# A nanobody against the Lon protease domain: side chains at the interface

A single phenylalanine stands out at this site, set on a helix of the target and met by four side chains of the nanobody. The target is the Lon proteolytic domain of peroxisomal Lon protease homolog 2 from Aspergillus niger, and the binder is a 119-residue VHH. All structures here are computed, and every verdict on binding comes from a prediction about the interface, not a measurement.

Target sequence: HGRPGVVTGLVAYSTGGQGSILFIEVADMPGNGRVQLTGKLGDVLKESVEVALTWVKAHAFELGLTADPTEDIMKNRSLHVHCPSGAIPKDGPSAGLAHTMGLISLFTGKAVPPSVAMTGEVSLRGKVMPVGGIKEKLIGALRAGVKTVLLPHHNRKDVKDVPQEVSEGLEIVYVTHIWEAIRQVWPD

Starting nanobody: QVKLEESGGGLVQAGRSLRLSCAASEHLSGFLTMGWFRQAPGKERESVAVIMIDLNIKSYADSVKGRFTISRDNAKKTLYLQMNSLKPEDTAVYYCAALLDLEDEEWSWGQGTQVTVSS

Backbone model:
Amino acid sequence: HGRPGVVTGLVAYSTGGQGSILFIEVADMPGNGRVQLTGKLGDVLKESVEVALTWVKAHAFELGLTADPTEDIMKNRSLHVHCPSGAIPKDGPSAGLAHTMGLISLFTGKAVPPSVAMTGEVSLRGKVMPVGGIKEKLIGALRAGVKTVLLPHHNRKDVKDVPQEVSEGLEIVYVTHIWEAIRQVWPD
Amino acid sequence: QVKLEESGGGLVQAGRSLRLSCAASEHLSGFLTMGWFRQAPGKERESVAVIMIDLNIKSYADSVKGRFTISRDNAKKTLYLQMNSLKPEDTAVYYCAALLDLEDEEWSWGQGTQVTVSS
């Protein structure tokens, strides 16, 4: 079962040509807008979390999280993002989509299904940008029992080189914007 | 081109209720977010209530929390605003608006319906 604020990301490691899933956990607590990162990968992913939070704060009104477009949704809460220990990822900000979806999941109370994994870098405008390590990420996803993978649209060309049994074992969905990921994860 | 048509406004005594309706030309599931806005004479338009359609997440302006309820009927392609315990300061033209997605961030607006609350 999924929990709000828990998202399955994908990582390709800088050593060994391997990949795996990465559980990203986001929790909130009373506070005044501080963000803590823990886990060995937390320092590597700090900027990705900051971009994701900036985007969610900037669009909180459009996302229905507040009826006041001038409200800072962090004014009465602080966040803790836990990024588990592991080898250093070879493409640092590729968890941006996962962080953004984790924050939306937390703030809305709607869980991302654990069978869905995702990767992608996110711009400040919410565009889902291409990332590296697609082959390693998809192999890792299949081995971990993932059913659906959200990939950046512009990584479509990189799936051609993935073994057929891997690409046939996953439902691959291409997205160009965070809104498309929202609709795919939470249809209706 | 999305069309939105508000109805249900009128003159009402303070403390009473009104329900506004917004009929959409499109299925509501096609929008990311819909909302109600209002503009009193001489003031800037302000948001009153918003709903993120896919997740049914609702948010309200502080001035209306506990008194107003946003809701929808997908089969009728209609968004509602139930306004209870109305106050004279709720007097405004009320607008329905819908946001298709976040790429263009462009809202579609209705023509508005007048709500007047007499003391």
């Amino acid at each position: 079962h999924g929990r709000p604020g828990v998202v399955t990301g994908l990582v390709a490691y800088s050593t060994g040509g391997q990949g795996s899933i990465l559980f990203i956990e986001v929790a909130d607590m009373p506070g005044n807008g501080r963000v803590q990162l823990t886990g060995k990968l937390g320092d590597v992913l700090k900027e990705s979390v900051e971009v994701a939070l900036t985007w969610v704060k900037a669009h909180a009104f459009e996302l229905g999280l507040t009826a006041d477009p001038t409200e800072d949704i962090m004014k009465n809460r602080s966040l803790h993002v836990h990024c588990p220990s592991g080898a250093i990822p070879k493409d640092g900000p590729s968890a941006g989509l996962a962080h953004t979806m984790g924050l939306i999941s937390l703030f809305t109370g709607k869980a991302v299904p654990p069978s869905v994994a995702m990767t992608g870098e996110v711009s400040l405008r919410g565009k889902v940008m291409p990332v590296g390590g697609i082959k390693e990420k998809l192999i890792g996803a299949l081995r971990a029992g993932v059913k659906t993978v959200l990939l950046p649209h512009h990584n479509r060309k990189d799936v051609k080189d993935v073994p057929q049994e891997v690409s046939e074992g996953l439902e691959i969905v291409y997205v160009t914007h965070i809104w498309e990921a929202i609709r795919q994860v939470w249809p209706d | 081109q999305v069309k939105l048509e508000e109805s249900g406004g009128g003159l009402v005594q303070a403390g009473r209720s009104l329900r506004l309706s917004c009929a959409a030309s499109e299925h509501l599931s096609g929008f990311l977010t819909m909302g109600w806005f209002r503009q009193a004479p001489g003031k800037e338009r302000e948001s009153v209530a918003v709903i993120m359609i896919d997740l049914n997440i609702k948010s309200y302006a502080d001035s209306v929390k506990g008194r107003f309820t946003i809701s929808r009927d997908n089969a009728k392609k209609t968004l509602y605003l139930q306004m209870n315990s109305l106050k004279p300061e709720d007097t405004a033209v009320y607008y329905c608006a819908a946001l298709l997605d976040l790429e263009d961030e462009e809202w579609s607006w209705g023509q508005g319906t007048q709500v007047t609350v007499s003391s």

Numbering runs sequentially along each chain, not by an antibody scheme. The phenylalanine is the target's Phe61, touched by the binder's Phe37, Ser47, Val50 and Trp107. It leads into a target loop running from Gly64 to Pro69, and the site continues across helical residues such as Thr108, Trp179 and Arg183 to Asp188. Each design is made from the running best and compared with it.

## CDR2 and the rim of the site

S59N, in CDR2, is predicted to weaken binding. The binder's Ser59 hydrogen-bonds to the target's backbone at Gly64, Leu65 and Thr66, and packs against Thr66 and Ala67. Asparagine keeps the packing but loses the bond to Thr66, which suggests that a short hydroxyl fits this loop better than a longer amide. The starting design remains the running best.

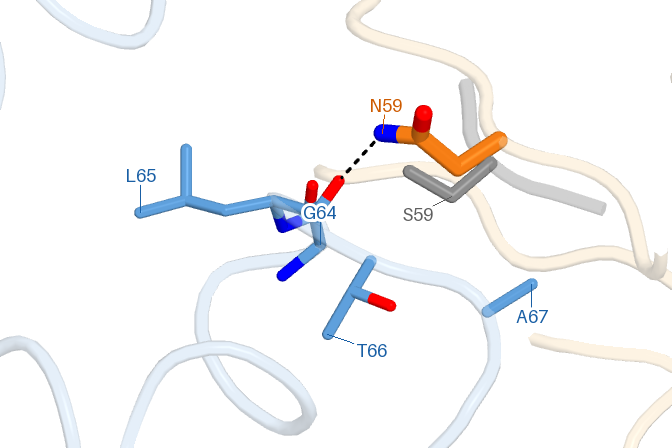
S59N beside the target's Gly64, Leu65, Thr66 and Ala67, with the old side chain gray, the new one orange and target residues blue. Each close-up shows one of several predicted models, with close polar atoms joined by dashes; the text counts only contacts that most of the models share.

With D54S, also in CDR2, predicted binding strengthens greatly. The binder trades a salt bridge with the target's Arg183 for a hydrogen bond to the backbone of Trp186, while its Ser29 and Ile53 gain contact with the target's Asp188. Removing a negative charge may let the binder settle closer to that acidic residue. This design becomes the running best.

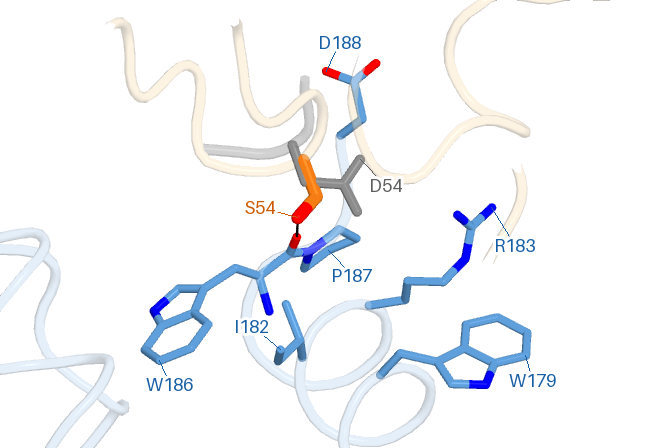
D54S with the target's Arg183, Trp186, Pro187 and Asp188.

E103Q, in CDR3, leaves predicted binding about the same. In the running best, the binder's Glu103 hydrogen-bonds to the target's His177 and packs on His177 and Trp179, but lies near the like-charged Glu180. Glutamine retains only the Trp179 contact. Relief from repulsion may offset the lost bond, and the edit is not kept.

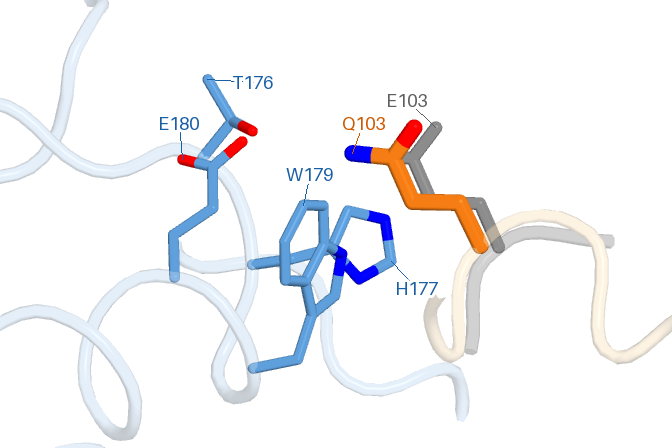
E103Q near the target's His177, Trp179 and Glu180.

S54A is expected to weaken binding. Without a hydroxyl, this CDR2 residue cannot bond to the target's Trp186 backbone and only grazes Trp186 and Asp188. The binder's Ser29, Ile53 and Asn74 also lose interactions with Asp188. Since alanine is small and uncharged too, serine appears to offer more than the absence of a charge, and it stays.

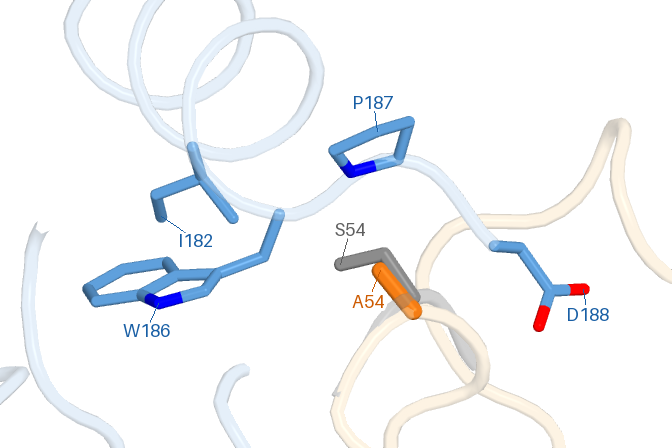
S54A beside the target's Trp186, Pro187 and Asp188.

The CDR2 edit I57T is predicted to strengthen binding. The binder's Ile57 packs on the target's Thr108 and Lys110. Threonine keeps the Thr108 contact, exchanges Lys110 for Gly64 and adds a hydrogen bond to the backbone of Leu63. It is branched like isoleucine, so it can plausibly go on packing while supplying a polar partner for the backbone. Contacts also shift elsewhere, with the binder's Leu32 and Met52 reaching the target's Trp179. Thr57 joins Ser54 in the running best.

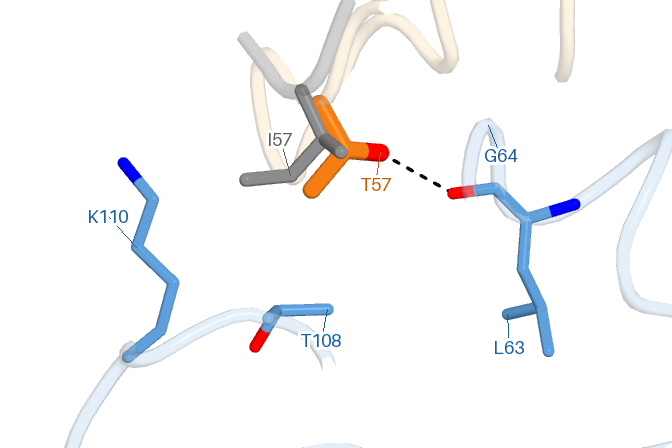
I57T among the target's Leu63, Gly64, Thr108 and Lys110.

## Around the target's Phe61, Leu63 and Trp179

V50K, in CDR2, weakens predicted binding sharply. The binder's Val50 rests against the target's Phe61 and Ala67. Lysine still touches Phe61 and bonds to the backbone of Thr66, but the Ala67 contact goes, as does the hydrogen bond from the binder's Ser47 to the Ala67 backbone. A long, charged side chain probably fits poorly in this compact, nonpolar spot, so valine is retained.

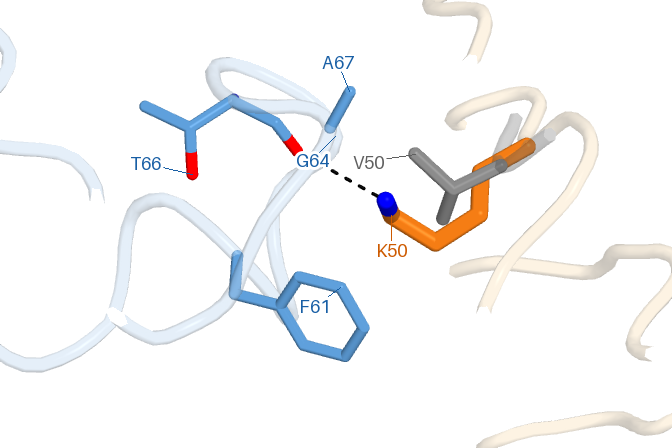
V50K with the target's Phe61, Gly64, Thr66 and Ala67.

F31L, in CDR1, makes no appreciable difference to predicted binding. Phenylalanine and leucine both merely brush the target's Arg183, so the aromatic ring seems to contribute little to the interface. The running best is unchanged.

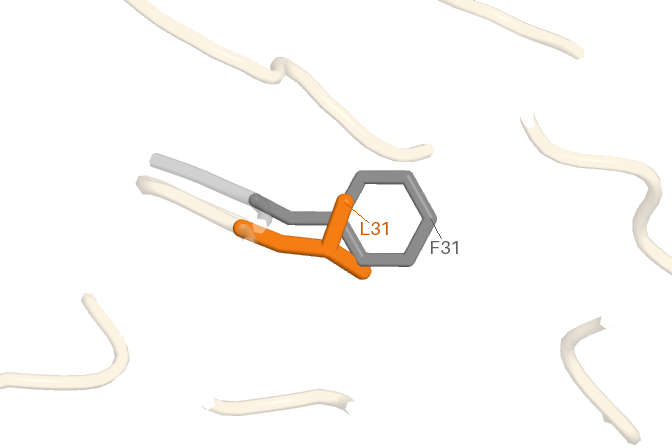
F31L, with no target residue close enough to be drawn.

After D101E, in CDR3, computed binding holds roughly level. The binder's Asp101 packs against the target's Arg183 and forms a salt bridge with it, whereas glutamate finds no lasting contact despite having the same charge. The bridge may be worth little, as is common for ion pairs that compete with water. Asp101 stays.

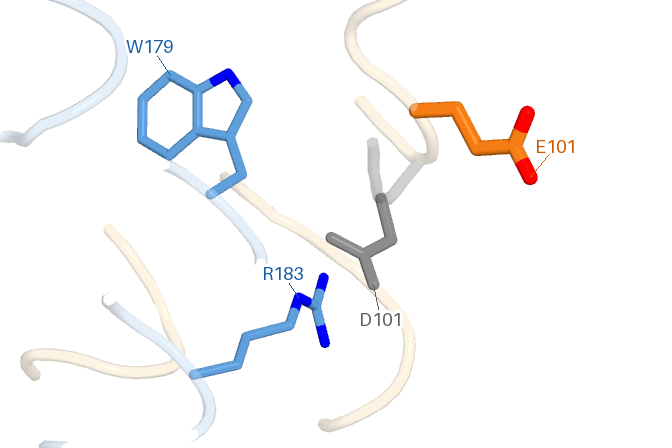
D101E near the target's Trp179 and Arg183.

M52V, in CDR2, is predicted to weaken binding severely. The binder's Met52 stretches across the target's Glu62, Leu63, Trp179 and Ile182, while valine reaches only Leu63. The binder's Thr33 and Val50 also lose packing, on the target's Glu62 and Ala67 respectively. Valine seemingly gives up methionine's reach with no polar group to offer in return, and the edit is dropped.

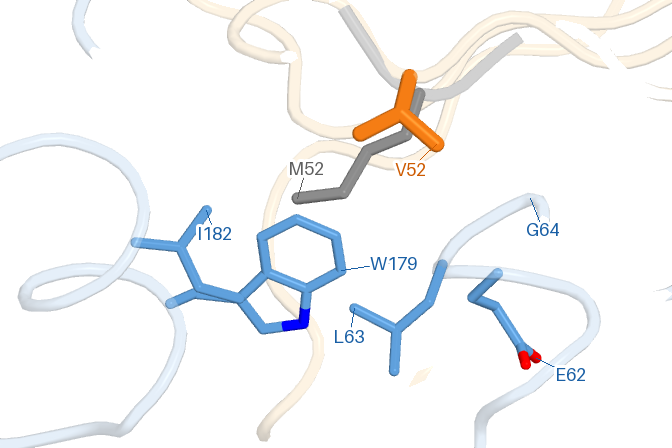
M52V among the target's Glu62, Leu63, Trp179 and Ile182.

Together, the CDR2 edits M52Y and K58L also weaken predicted binding by a wide margin. Tyrosine packs on the target's Leu63, Trp179 and Ile182 but loses Glu62, and the binder's Ser29 and Ile53 lose their contacts with the target's Asp188. Binder position 58 hardly meets the target's Gly64 as either lysine or leucine. A rigid ring may be awkward at position 52, but this design cannot separate the two edits. Neither is kept.

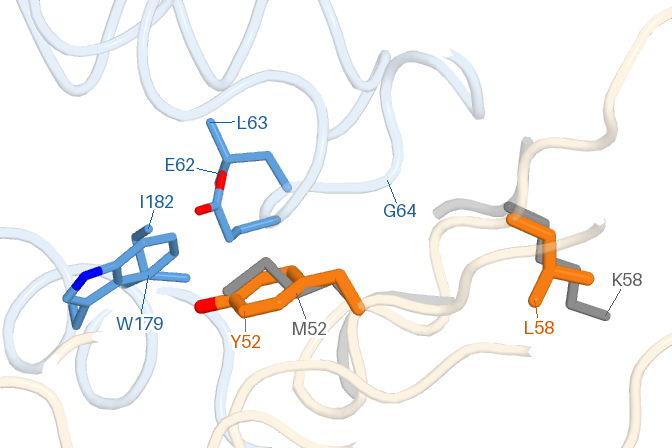
M52Y and K58L with the target's Glu62, Leu63, Gly64, Trp179 and Ile182.

L32I in CDR1, combined with M52N in CDR2, is predicted to strengthen binding. Isoleucine packs on the target's Trp179, as leucine does. Asparagine gives up methionine's contacts with Trp179 and Ile182, but keeps Leu63 and hydrogen-bonds to the Glu62 backbone. The binder's Leu55 meanwhile gains packing on the target's Ile104 and Thr108, though it loses a backbone bond to Lys110. Asparagine's new bond could make up for a shorter side chain in a way that valine cannot, but neither edit is tested alone. Both enter the running best.

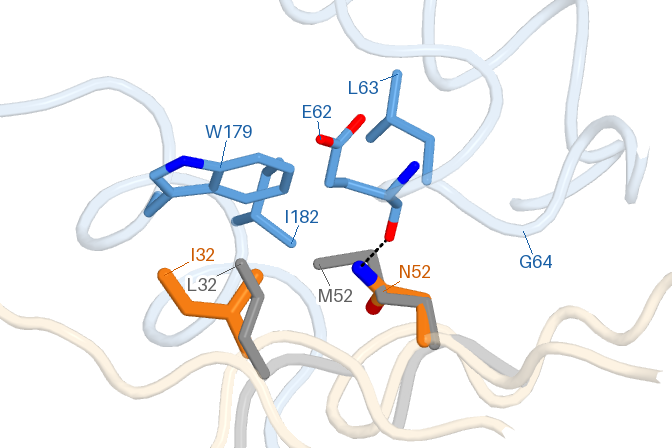
M52N and L32I beside the target's Glu62, Leu63, Trp179 and Ile182.

## Charged side chains in CDR3 and CDR1

The CDR3 pair D101Q and E105D leaves predicted binding essentially where it is. Glutamine replaces the salt bridge to the target's Arg183 with packing on Trp179, and binder position 105 has no persistent contact with either acidic side chain. The result again suggests that the bridge is dispensable. The pair is not carried forward.

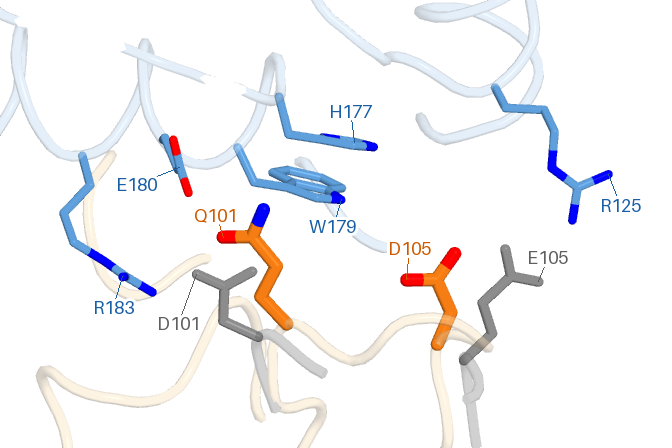
D101Q and E105D near the target's Arg125, Trp179, Glu180 and Arg183.

On its own, E105D has no notable effect on predicted binding. Neither glutamate nor aspartate holds a contact with the target here, which also makes it unlikely that the previous design hides two opposing effects. The binder keeps Glu105.

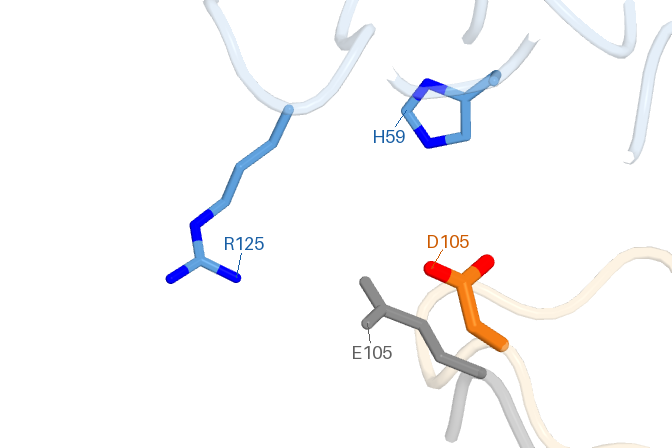
E105D with the target's His59 and Arg125.

S29D in CDR1 with D101G in CDR3 gives about the same predicted binding. The binder's Ser29 by now only skims the target's Arg183 and Asp188, and aspartate puts a like charge near Asp188. Glycine removes the salt bridge to Arg183, and the binder's Ile53 loses its packing on Asp188. These changes look unfavorable, so the contacts do not explain the level result. The running best stands.

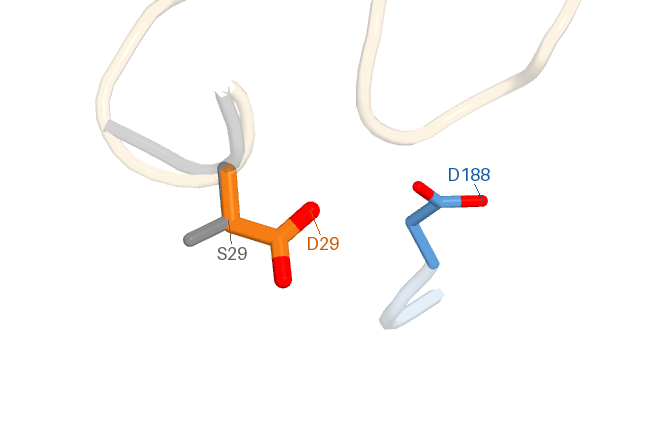
S29D beside the target's Asp188.

## The nonpolar contacts and the CDR1 flank

Predicted binding weakens with V50L, in CDR2. Leucine keeps contact with the target's Phe61 but loses Ala67. The binder's Ser59 also shifts, giving up its backbone bonds to the target's Gly64 and Leu65 and gaining one to Ala67. Both leucine and lysine disturb bonds to this loop, which suggests that position 50 has little room for anything longer than valine. Val50 remains.

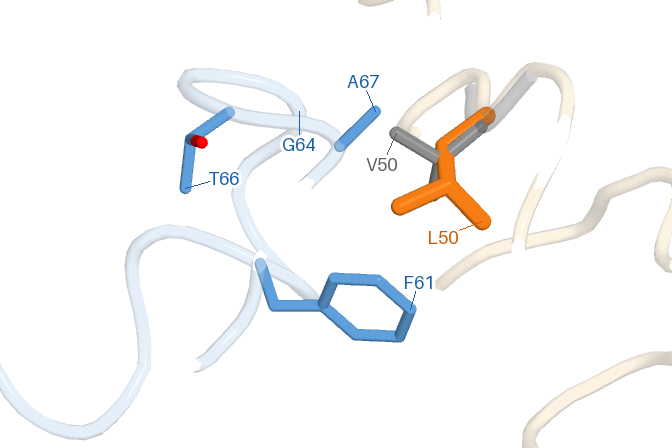
V50L with the target's Phe61, Gly64, Thr66 and Ala67.

G30P, in CDR1, is neutral for predicted binding. The binder's Gly30 scarcely reaches the target's Arg183, while with proline the backbone accepts a hydrogen bond from it. Neither that bond nor the stiffer residue brings a visible gain, and the edit is set aside.

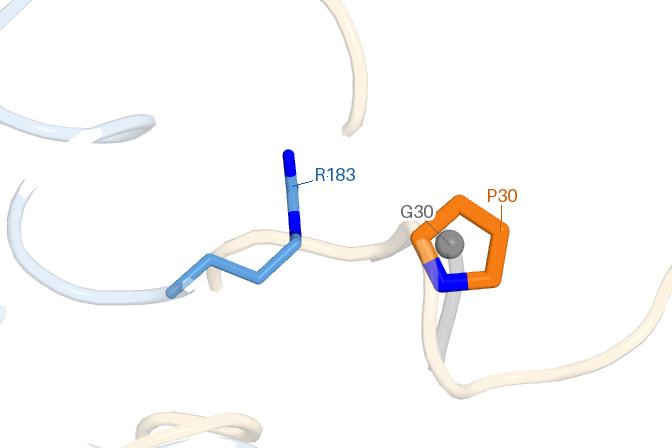
G30P near the target's Arg183.

Pairing G30D in CDR1 with L99M in CDR3 leaves computed binding much the same. Aspartate, like glycine, makes only glancing contact with the target's Arg183 and forms no salt bridge. Methionine keeps leucine's packing on the target's Glu62 and extends to Trp179, but the added contact brings the pair no evident benefit. Neither edit is adopted.

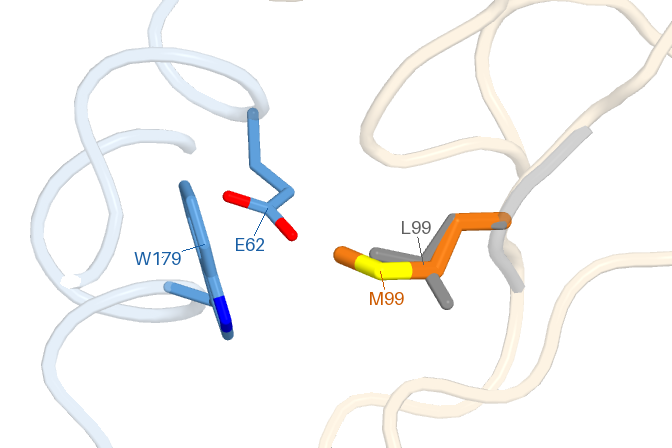
L99M beside the target's Glu62 and Trp179.

L55Y, in CDR2, is predicted to weaken binding greatly. The binder's Leu55 nestles among the target's Ile104, Thr108, Lys110, Ile182 and Trp186. Tyrosine touches the same residues and hydrogen-bonds to the Leu63 backbone, but the binder's Thr57 loses its own bond there. The larger ring probably crowds this mostly nonpolar pocket while displacing an existing bond. Leucine stays.

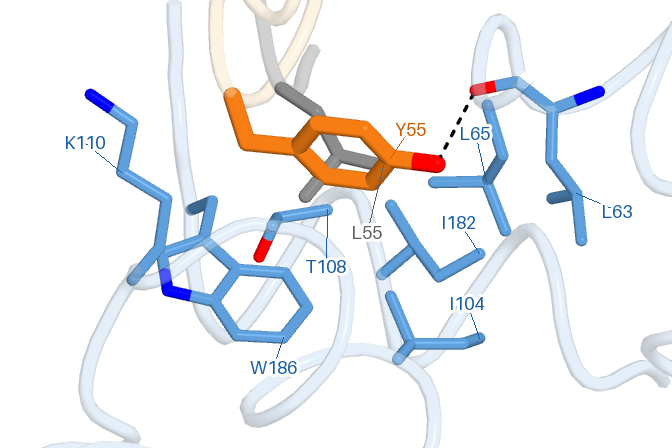
L55Y among the target's Leu63, Ile104, Thr108, Lys110, Ile182 and Trp186.

## The whole interface

The best design overall carries L32I, M52N, D54S and I57T. Its modelled interface is confident, and it is predicted to bind far more strongly than the starting nanobody.

Final nanobody: QVKLEESGGGLVQAGRSLRLSCAASEHLSGFITMGWFRQAPGKERESVAVINISLNTKSYADSVKGRFTISRDNAKKTLYLQMNSLKPEDTAVYYCAALLDLEDEEWSWGQGTQVTVSS

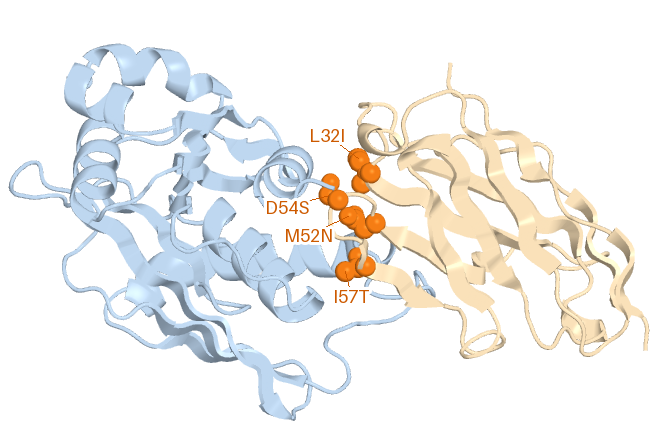
The whole final complex, with the target pale blue, the binder pale orange and side chains that differ from the start as orange spheres.

The predictions favor a CDR2 with short polar side chains facing the target's backbone from Glu62 to Thr66. The binder's Ser59 and Thr57 fill that role, as does Asn52, which is tested only alongside Ile32 on the target's Trp179. At binder position 54, serine is favored over aspartate and alanine, although its bond to the target's Trp186 is not among the final model's steady contacts. At that end of the site, the binder's Ile53, Arg72 and Asn74 engage the target's Asp188.

The nonpolar contacts call for aliphatic side chains of modest size. The binder's Val50 suits the target's Phe61 and Ala67, supported on Phe61 by the unedited Phe37, Ser47 and Trp107, and Leu55 suits the pocket beside the target's Ile104 and Trp186. Edits tried at binder positions 29, 30, 31, 99, 101, 103 and 105 change little, and neither of the salt bridges to the target's Arg183 appears necessary.

The predictions count against longer or charged residues at binder position 50, valine at 52, tyrosine at 55 and asparagine at 59, and they cast doubt on tyrosine at 52. Above all, they favor side chains that fit the available space while leaving their neighbors' hydrogen bonds to the target's backbone intact.